# Fitting a minibinder to the helices and loops of DinB

The surface this binder covers is a helical face bordered by loops, including a long one that mixes charged and greasy side chains. It belongs to the damage-inducible protein DinB from an Acidobacteriota bacterium, and the binder has 64 residues. Every structure and outcome here is a model's prediction, untested by experiment.

Target sequence: MLFTKEGVIALHAWTHERLDTVFEHVRVLASPEFTQAISGFGQPSVRDQLAHILAAESGWIRRLKKLTSEKRELVSSRDLPALEAARKNVVSATQAYLRDLSELQLNTALETVPEEWVGPARSPAFILQHICTHAFHHKGQVAAMCRILGHPLPDTDLQR

Starting binder: MSEFDRLPKEVQEKFKEFIREEAKEQGFKTKEEIEDVADLAHLNGEFYYPDYKDDPKFLEILKR

Folding the sequences together gives this model.
């Protein structure tokens, strides 16, 4: 199956539009709540979930651009303003990557991938789908955490 | 099981030391901050071991 460049760009933009709502909402959390560990989650706090979303997207884009040997700006353990600033850079890097990529390259399987990657086709298009679905996966955990903390997240599903 | 998880524990600790050095370079100052960042950066996938296993700075740390 082939993906359009326009469609992949749109999905990524729409994903971050929903994350805009998340980042805005979590401002209502008191400072201790933002970093509060909540049992049952692999990323144990709202901060850690947001950092993980950004780290994962950045990591995949760095891998696609073959920049993994370059220094990366750390997002783990950062406060909300720093995460917001980092998100602008992460989004900009993904947008630039997609802008410069041909539609043929977008749909061409990578020559090498980590052995533990089992995704279909292993193309930049499928990696972008992973980035976006992964963001929604962790956004759902943030929604649960925010409800547990007494500050339910607004509905950020795609059908809204 | 990940490639990292299959490493000897001493090698896993050297990789975390590599992450701690990167945290220091990026302005984290206290021992507590650096340890917390290193644990979180690993948990969050900021340092995905297969991307760094041949990194010259990491390889230097392995020799210590």

Each step makes one mutation in the current lead, the best binder so far, beginning with the starting design.

## The binder's helices and their connecting loop

Step 1. What is the expected effect of Leu40→Asp on binding?

Result: It is expected to diminish binding. Leu40, in helix 2, rests against the target's Asp48 and makes a backbone hydrogen bond with its Ser76. The variant has no reliable placement, perhaps because a negative charge replaces a greasy group beside an acidic residue.

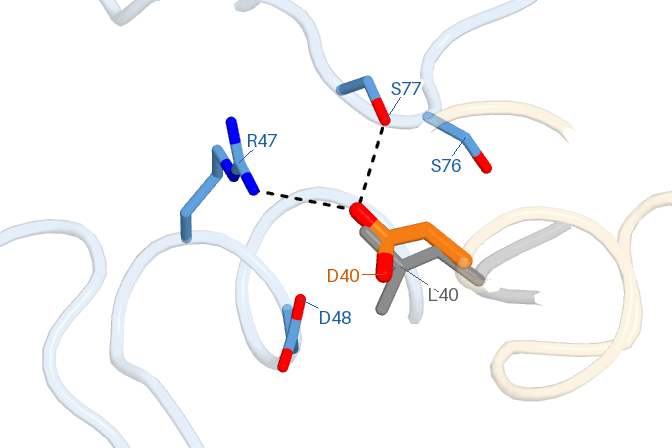
Leu40→Asp near the target's Arg47, Asp48, Ser76 and Ser77, with the old side chain gray, the new one orange and target residues blue. The close-ups each come from a single predicted structure, whose polar contacts are dashed; the text counts only contacts that most of the models share.

Step 2. Does Glu25→Arg reduce affinity?

Result: Yes, predicted affinity falls sharply. Glu25, in helix 1, forms a salt bridge with the target's Lys71. Arginine presumably turns that attraction into repulsion, and the model finds no convincing complex.

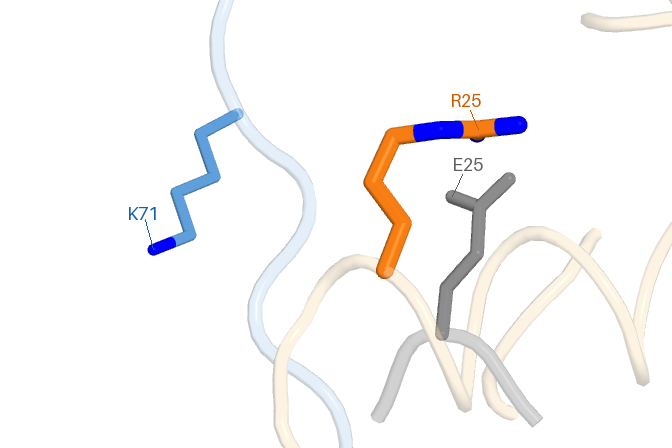
Glu25→Arg with the target's Lys71.

Step 3. What is the expected binding outcome of Ala23→Val?

Result: Probably much weaker binding. Ala23, in helix 1, only grazes the target's Leu74, and the valine variant docks without confidence. So slight a contact explains little, though branching next to the backbone may disturb the helix.

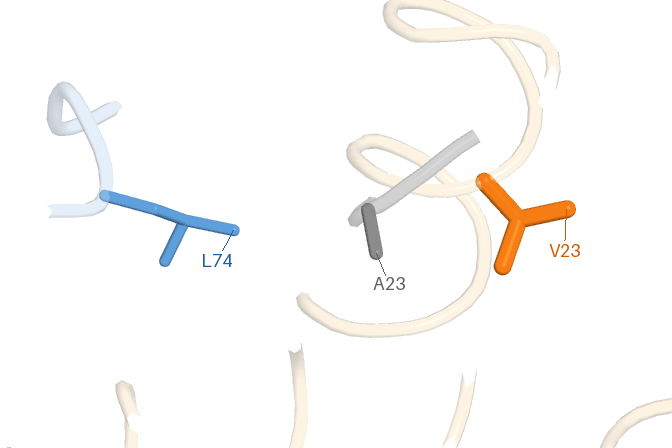
Ala23→Val laid onto the earlier pose, with the target's Leu74.

Step 4. Is Phe28→Ile beneficial for engaging the target?

Result: No, it is predicted to be highly detrimental. Phe28, in the loop between the helices, lies against the target's Arg78. Isoleucine lacks the flat ring that suits an arginine neighbor, and the variant's position becomes uncertain.

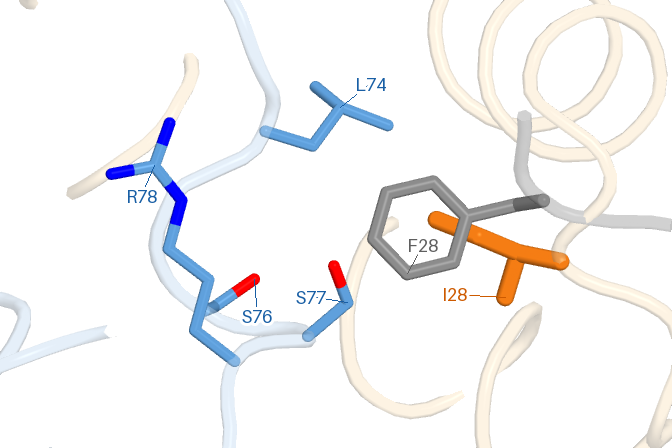
Phe28→Ile with the target's Leu74, Ser76, Ser77 and Arg78.

## Along the target's loops

Step 5. How does the Glu46→Gln variant bind compared with the current lead?

Result: Far more weakly, the model predicts. Glu46, in helix 2, nestles among the target's Ala55, Arg72, Leu74 and Val75, hydrogen bonding to the Val75 and Ser76 backbone and the Ser76 side chain. Glutamine is similar in size yet yields no dependable complex, suggesting that this arrangement relies on the carboxylate as a hydrogen bond acceptor.

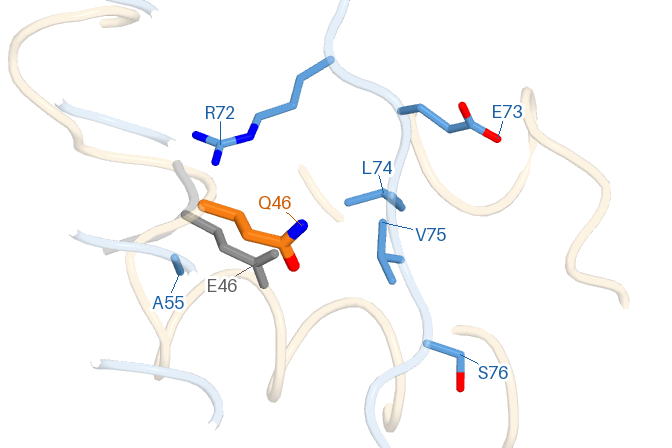
Glu46→Gln with the target's Ala55 and Arg72 through Ser76.

Step 6. Is the Glu46→Lys variant a stronger binder or a weaker one?

Result: A much weaker one, by prediction. Lysine's amine cannot accept the hydrogen bonds that glutamate receives from the target's loop, which may be why no clear docking emerges.

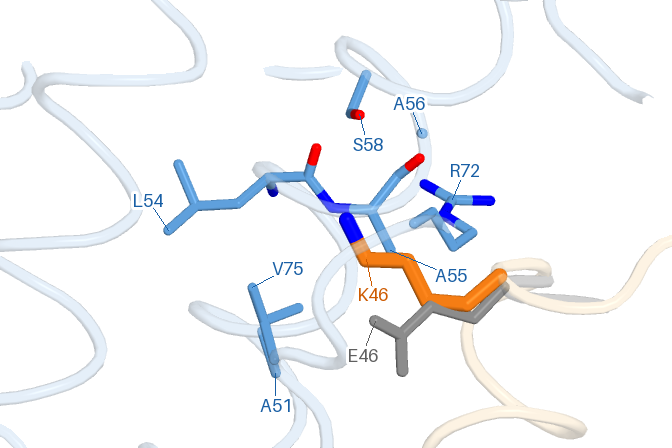
Glu46→Lys laid onto the earlier pose, with target residues including Ala51, Ala55, Arg72 and Val75.

Step 7. What should Ala23→Ile do to binding?

Result: It is expected to diminish binding greatly. A bigger greasy group might seem to suit the target's Leu74, but the model cannot place this variant securely. Like valine, isoleucine may be too bulky or branched for this spot.

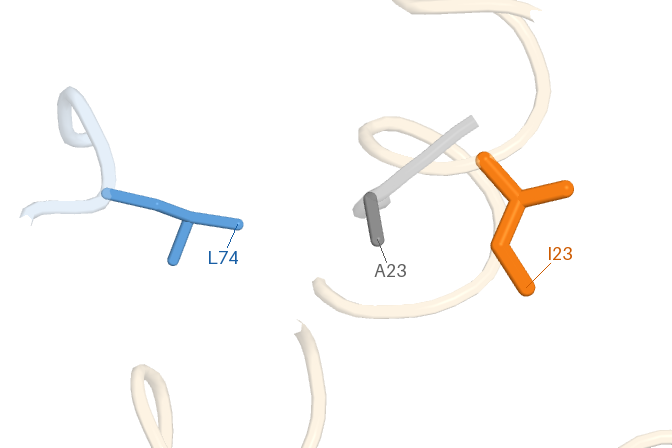
Ala23→Ile laid onto the earlier pose, with the target's Leu74.

Step 8. Does Phe28→Val reduce affinity?

Result: Yes, computed affinity decreases. Where the ring leans on the target's Arg78, valine merely brushes that residue and Leu74. Both branched replacements point to a preference for the ring, though the contacts don't explain why valine costs less than isoleucine.

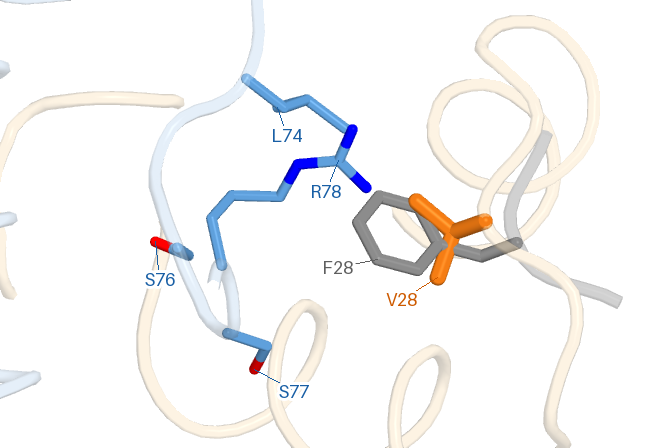
Phe28→Val with the target's Leu74, Ser76, Ser77 and Arg78.

Step 9. What outcome is expected from Glu46→Arg?

Result: Probably greatly diminished binding. Arginine offers hydrogen bond donors where the target's Val75 and Ser76 appear to need an acceptor. As with glutamine and lysine, no trustworthy complex results.

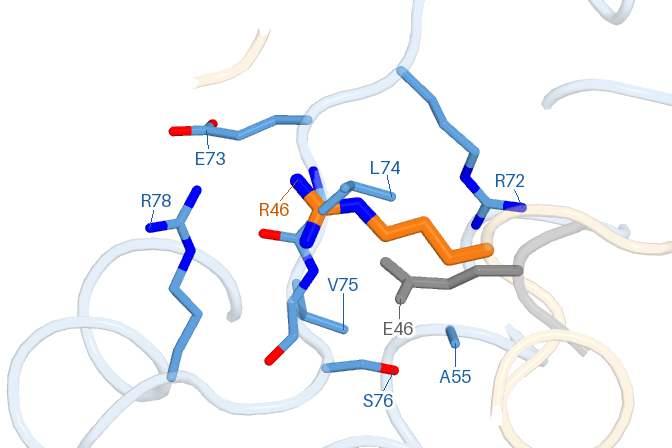
Glu46→Arg laid onto the earlier pose, with the target's Ala55, Arg72 through Ser76, and Arg78.

Step 10. Does Leu43→Tyr help engagement?

Result: No, the model finds it detrimental. The binder's Leu43, in helix 2, makes a backbone hydrogen bond with the target's Gln43. The tyrosine variant lacks a well-defined position, and that contact alone doesn't say why.

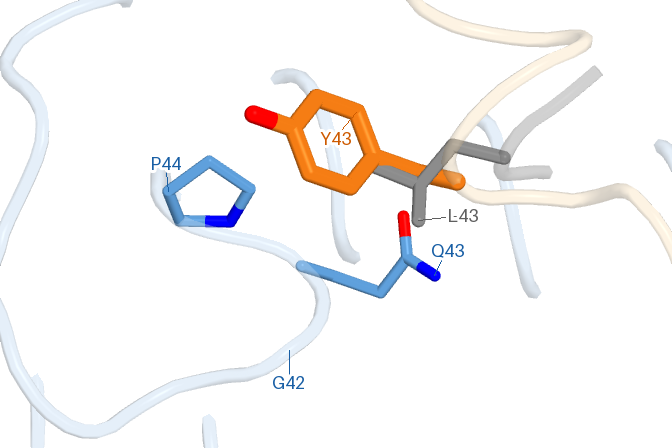
Leu43→Tyr with the target's Gly42, Gln43 and Pro44.

## Helix 2 and the binder's N-terminus

Step 11. How does the Phe47→Tyr variant compare with the current lead?

Result: It is predicted to bind more tightly and becomes the lead. Phe47, in helix 2, touches the target's Leu74. With tyrosine the binder shifts, seating the ring against the target's His52, Ala55, Ala56 and Trp60 and adding a backbone hydrogen bond with its Arg72. This fuller seat plausibly explains the gain, with the hydroxyl suiting a partly polar site.

Elsewhere, the binder's Glu22 settles against the target's Lys71 and Leu74, and Phe28 trades the target's Arg78 for Val75. The binder's Asn44 gives up hydrogen bonds with the target's His52 and Ser76.

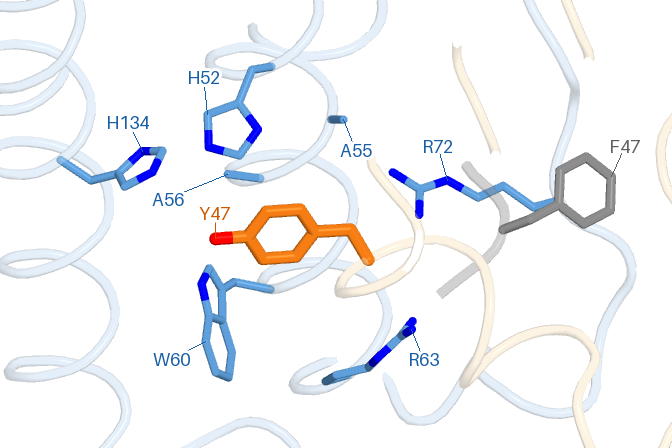
Phe47→Tyr with the old binder laid onto the new pose, showing the target's His52, Ala55, Ala56, Trp60, Arg63, Arg72 and His134.

Step 12. Does Glu3→Asn make a stronger binder or a weaker one?

Result: A stronger one in the model, and it is carried forward. Glu3, in the N-terminal loop, sits near the like charge of the target's Glu115. Neutral asparagine lies against the target's Glu116 and gains a backbone hydrogen bond with it, while the binder's Pro50 meets Glu115. Relieving repulsion probably helps, although the binder's Glu46 now approaches Glu116.

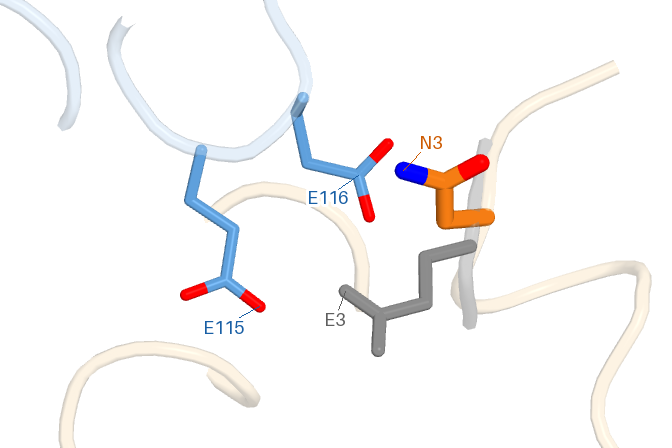
Glu3→Asn with the target's Glu115 and Glu116.

Step 13. What effect is expected from Leu40→Met?

Result: It is expected to enhance binding, so it joins the lead. Leucine now contacts the target's Ala51 and Ser77, whereas methionine lies along its Arg47, where a flexible nonpolar chain may fit well. The binder's Asp51 gains a salt bridge with the target's Arg63, while Asp36 loses hydrogen bonds to the target's Ser77 and Arg78.

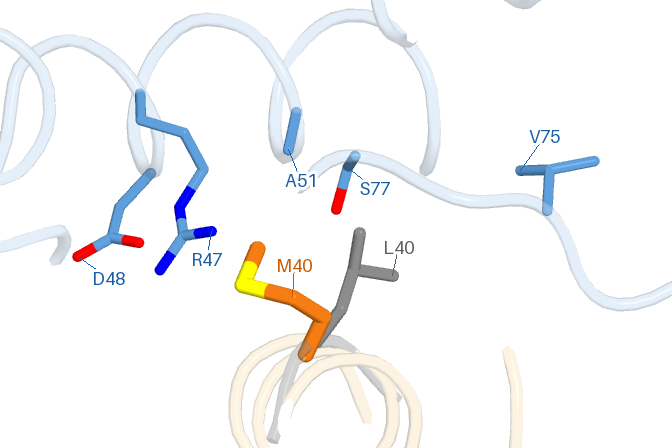
Leu40→Met with the target's Arg47, Asp48, Ala51, Val75 and Ser77.

## Around the target's Glu116, Arg47 and Leu74

Step 14. Does Glu46→Ala reduce affinity?

Result: No, predicted affinity is about steady, and the lead keeps glutamate. Glu46 has left its original hydrogen bond network and now rests against the target's Glu116. Alanine keeps that contact without the repulsion, but the binder's Lys57 nears the like-charged Lys71 of the target. The carboxylate's earlier importance seems to belong to the earlier pose.

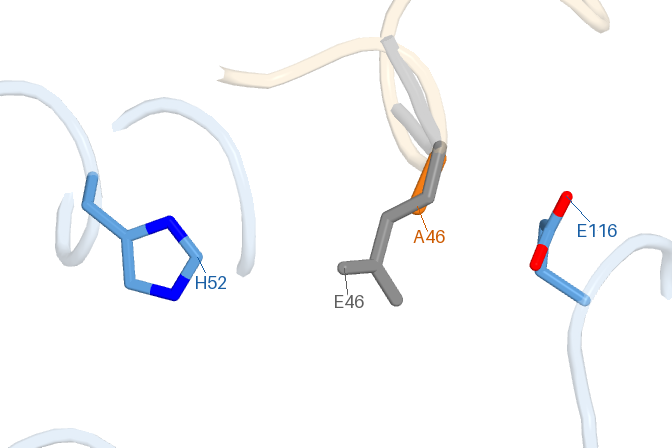
Glu46→Ala with the target's His52 and Glu116.

Step 15. What is the likely outcome of Met40→Gln?

Result: Much weaker predicted binding. Glutamine abandons the target's Arg47 for Ser77 and a backbone hydrogen bond with Ser76. The binder shifts, its Asn3 and Phe4 losing hydrogen bonds to the target's Glu116, and its Ile19 leaving the target's Leu74. Together with aspartate, this suggests that position 40 prefers nonpolar side chains.

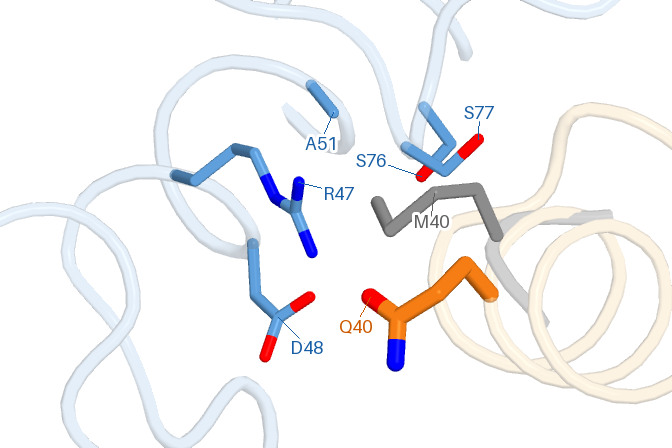
Met40→Gln with the target's Arg47, Asp48, Ala51, Ser76 and Ser77.

Step 16. Is Tyr47→Phe beneficial?

Result: No, it is predicted to be detrimental. The binder moves, and the ring returns from the target's His52 and Trp60 site to Leu74, losing backbone hydrogen bonds with the target's Arg63 and Arg72. The binder's Glu25 regains its salt bridge with the target's Lys71, apparently too little compensation. This reversal supports a role for the hydroxyl in selecting the pose.

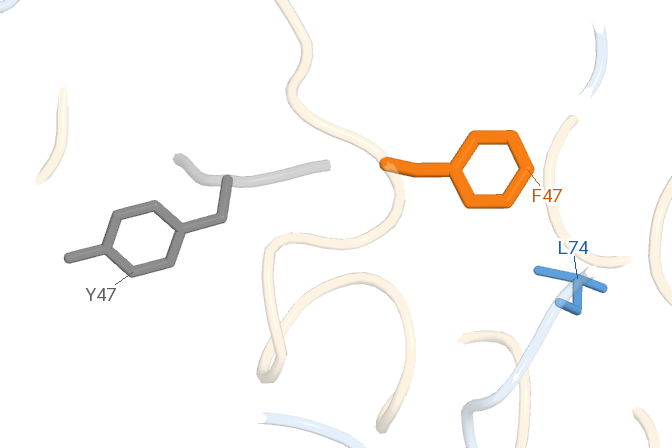
Tyr47→Phe with the old binder laid onto the new pose, showing the target's Leu74.

Step 17. How does the Glu22→Arg variant compare with the current lead?

Result: It is modelled to bind far more weakly. Glu22, in helix 1, lies against the target's Leu74 and Lys71, forming a salt bridge with the lysine. Arginine leaves the docking unresolved, probably through the same repulsion inferred at position 25.

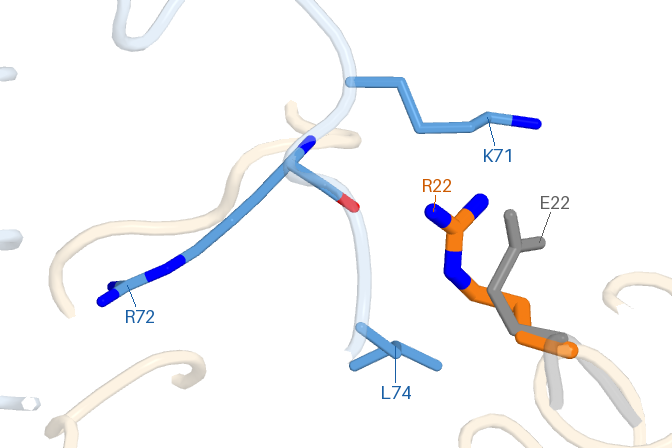
Glu22→Arg laid onto the earlier pose, with the target's Lys71, Arg72 and Leu74.

## What this surface wants

The best design combines Glu3→Asn, Leu40→Met and Phe47→Tyr. It is predicted to bind far better than the starting design, with a confidently modelled interface.

Final binder: MSNFDRLPKEVQEKFKEFIREEAKEQGFKTKEEIEDVADMAHLNGEYYYPDYKDDPKFLEILKR

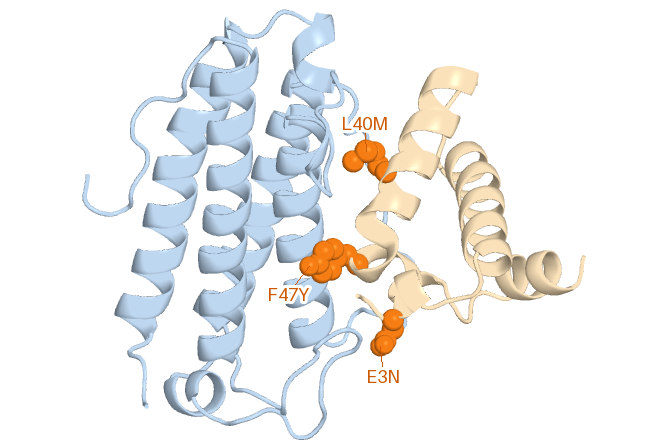
The final complex, with the target pale blue, the binder pale orange and the changed side chains as orange spheres.

The predictions favor tyrosine at binder position 47, seated against the target's His52, Ala55, Ala56 and Trp60. They favor nonpolar methionine at 40 beside the target's Arg47, and neutral asparagine at 3 beside its Glu115 and Glu116.

Acidic binder residues meet the target's basic ones: Glu22 pairs with Lys71, Asp36 with Arg47, and Asp51 with Arg62, Arg63 and Arg72. The binder's Ile19, Gln26, Phe28, Val37, Tyr48 and Tyr52 gather around the target's Leu74. Of these supporting positions, only 22 and 28 are probed by mutation.

The predictions disfavor arginine at 22 or 25, aspartate or glutamine at 40, valine or isoleucine at 23 or 28, and tyrosine at 43. Position 46 rejects glutamine, lysine and arginine in the starting pose, yet tolerates alanine in the later one. Preferences seen only in the starting pose therefore deserve another look once the binder moves.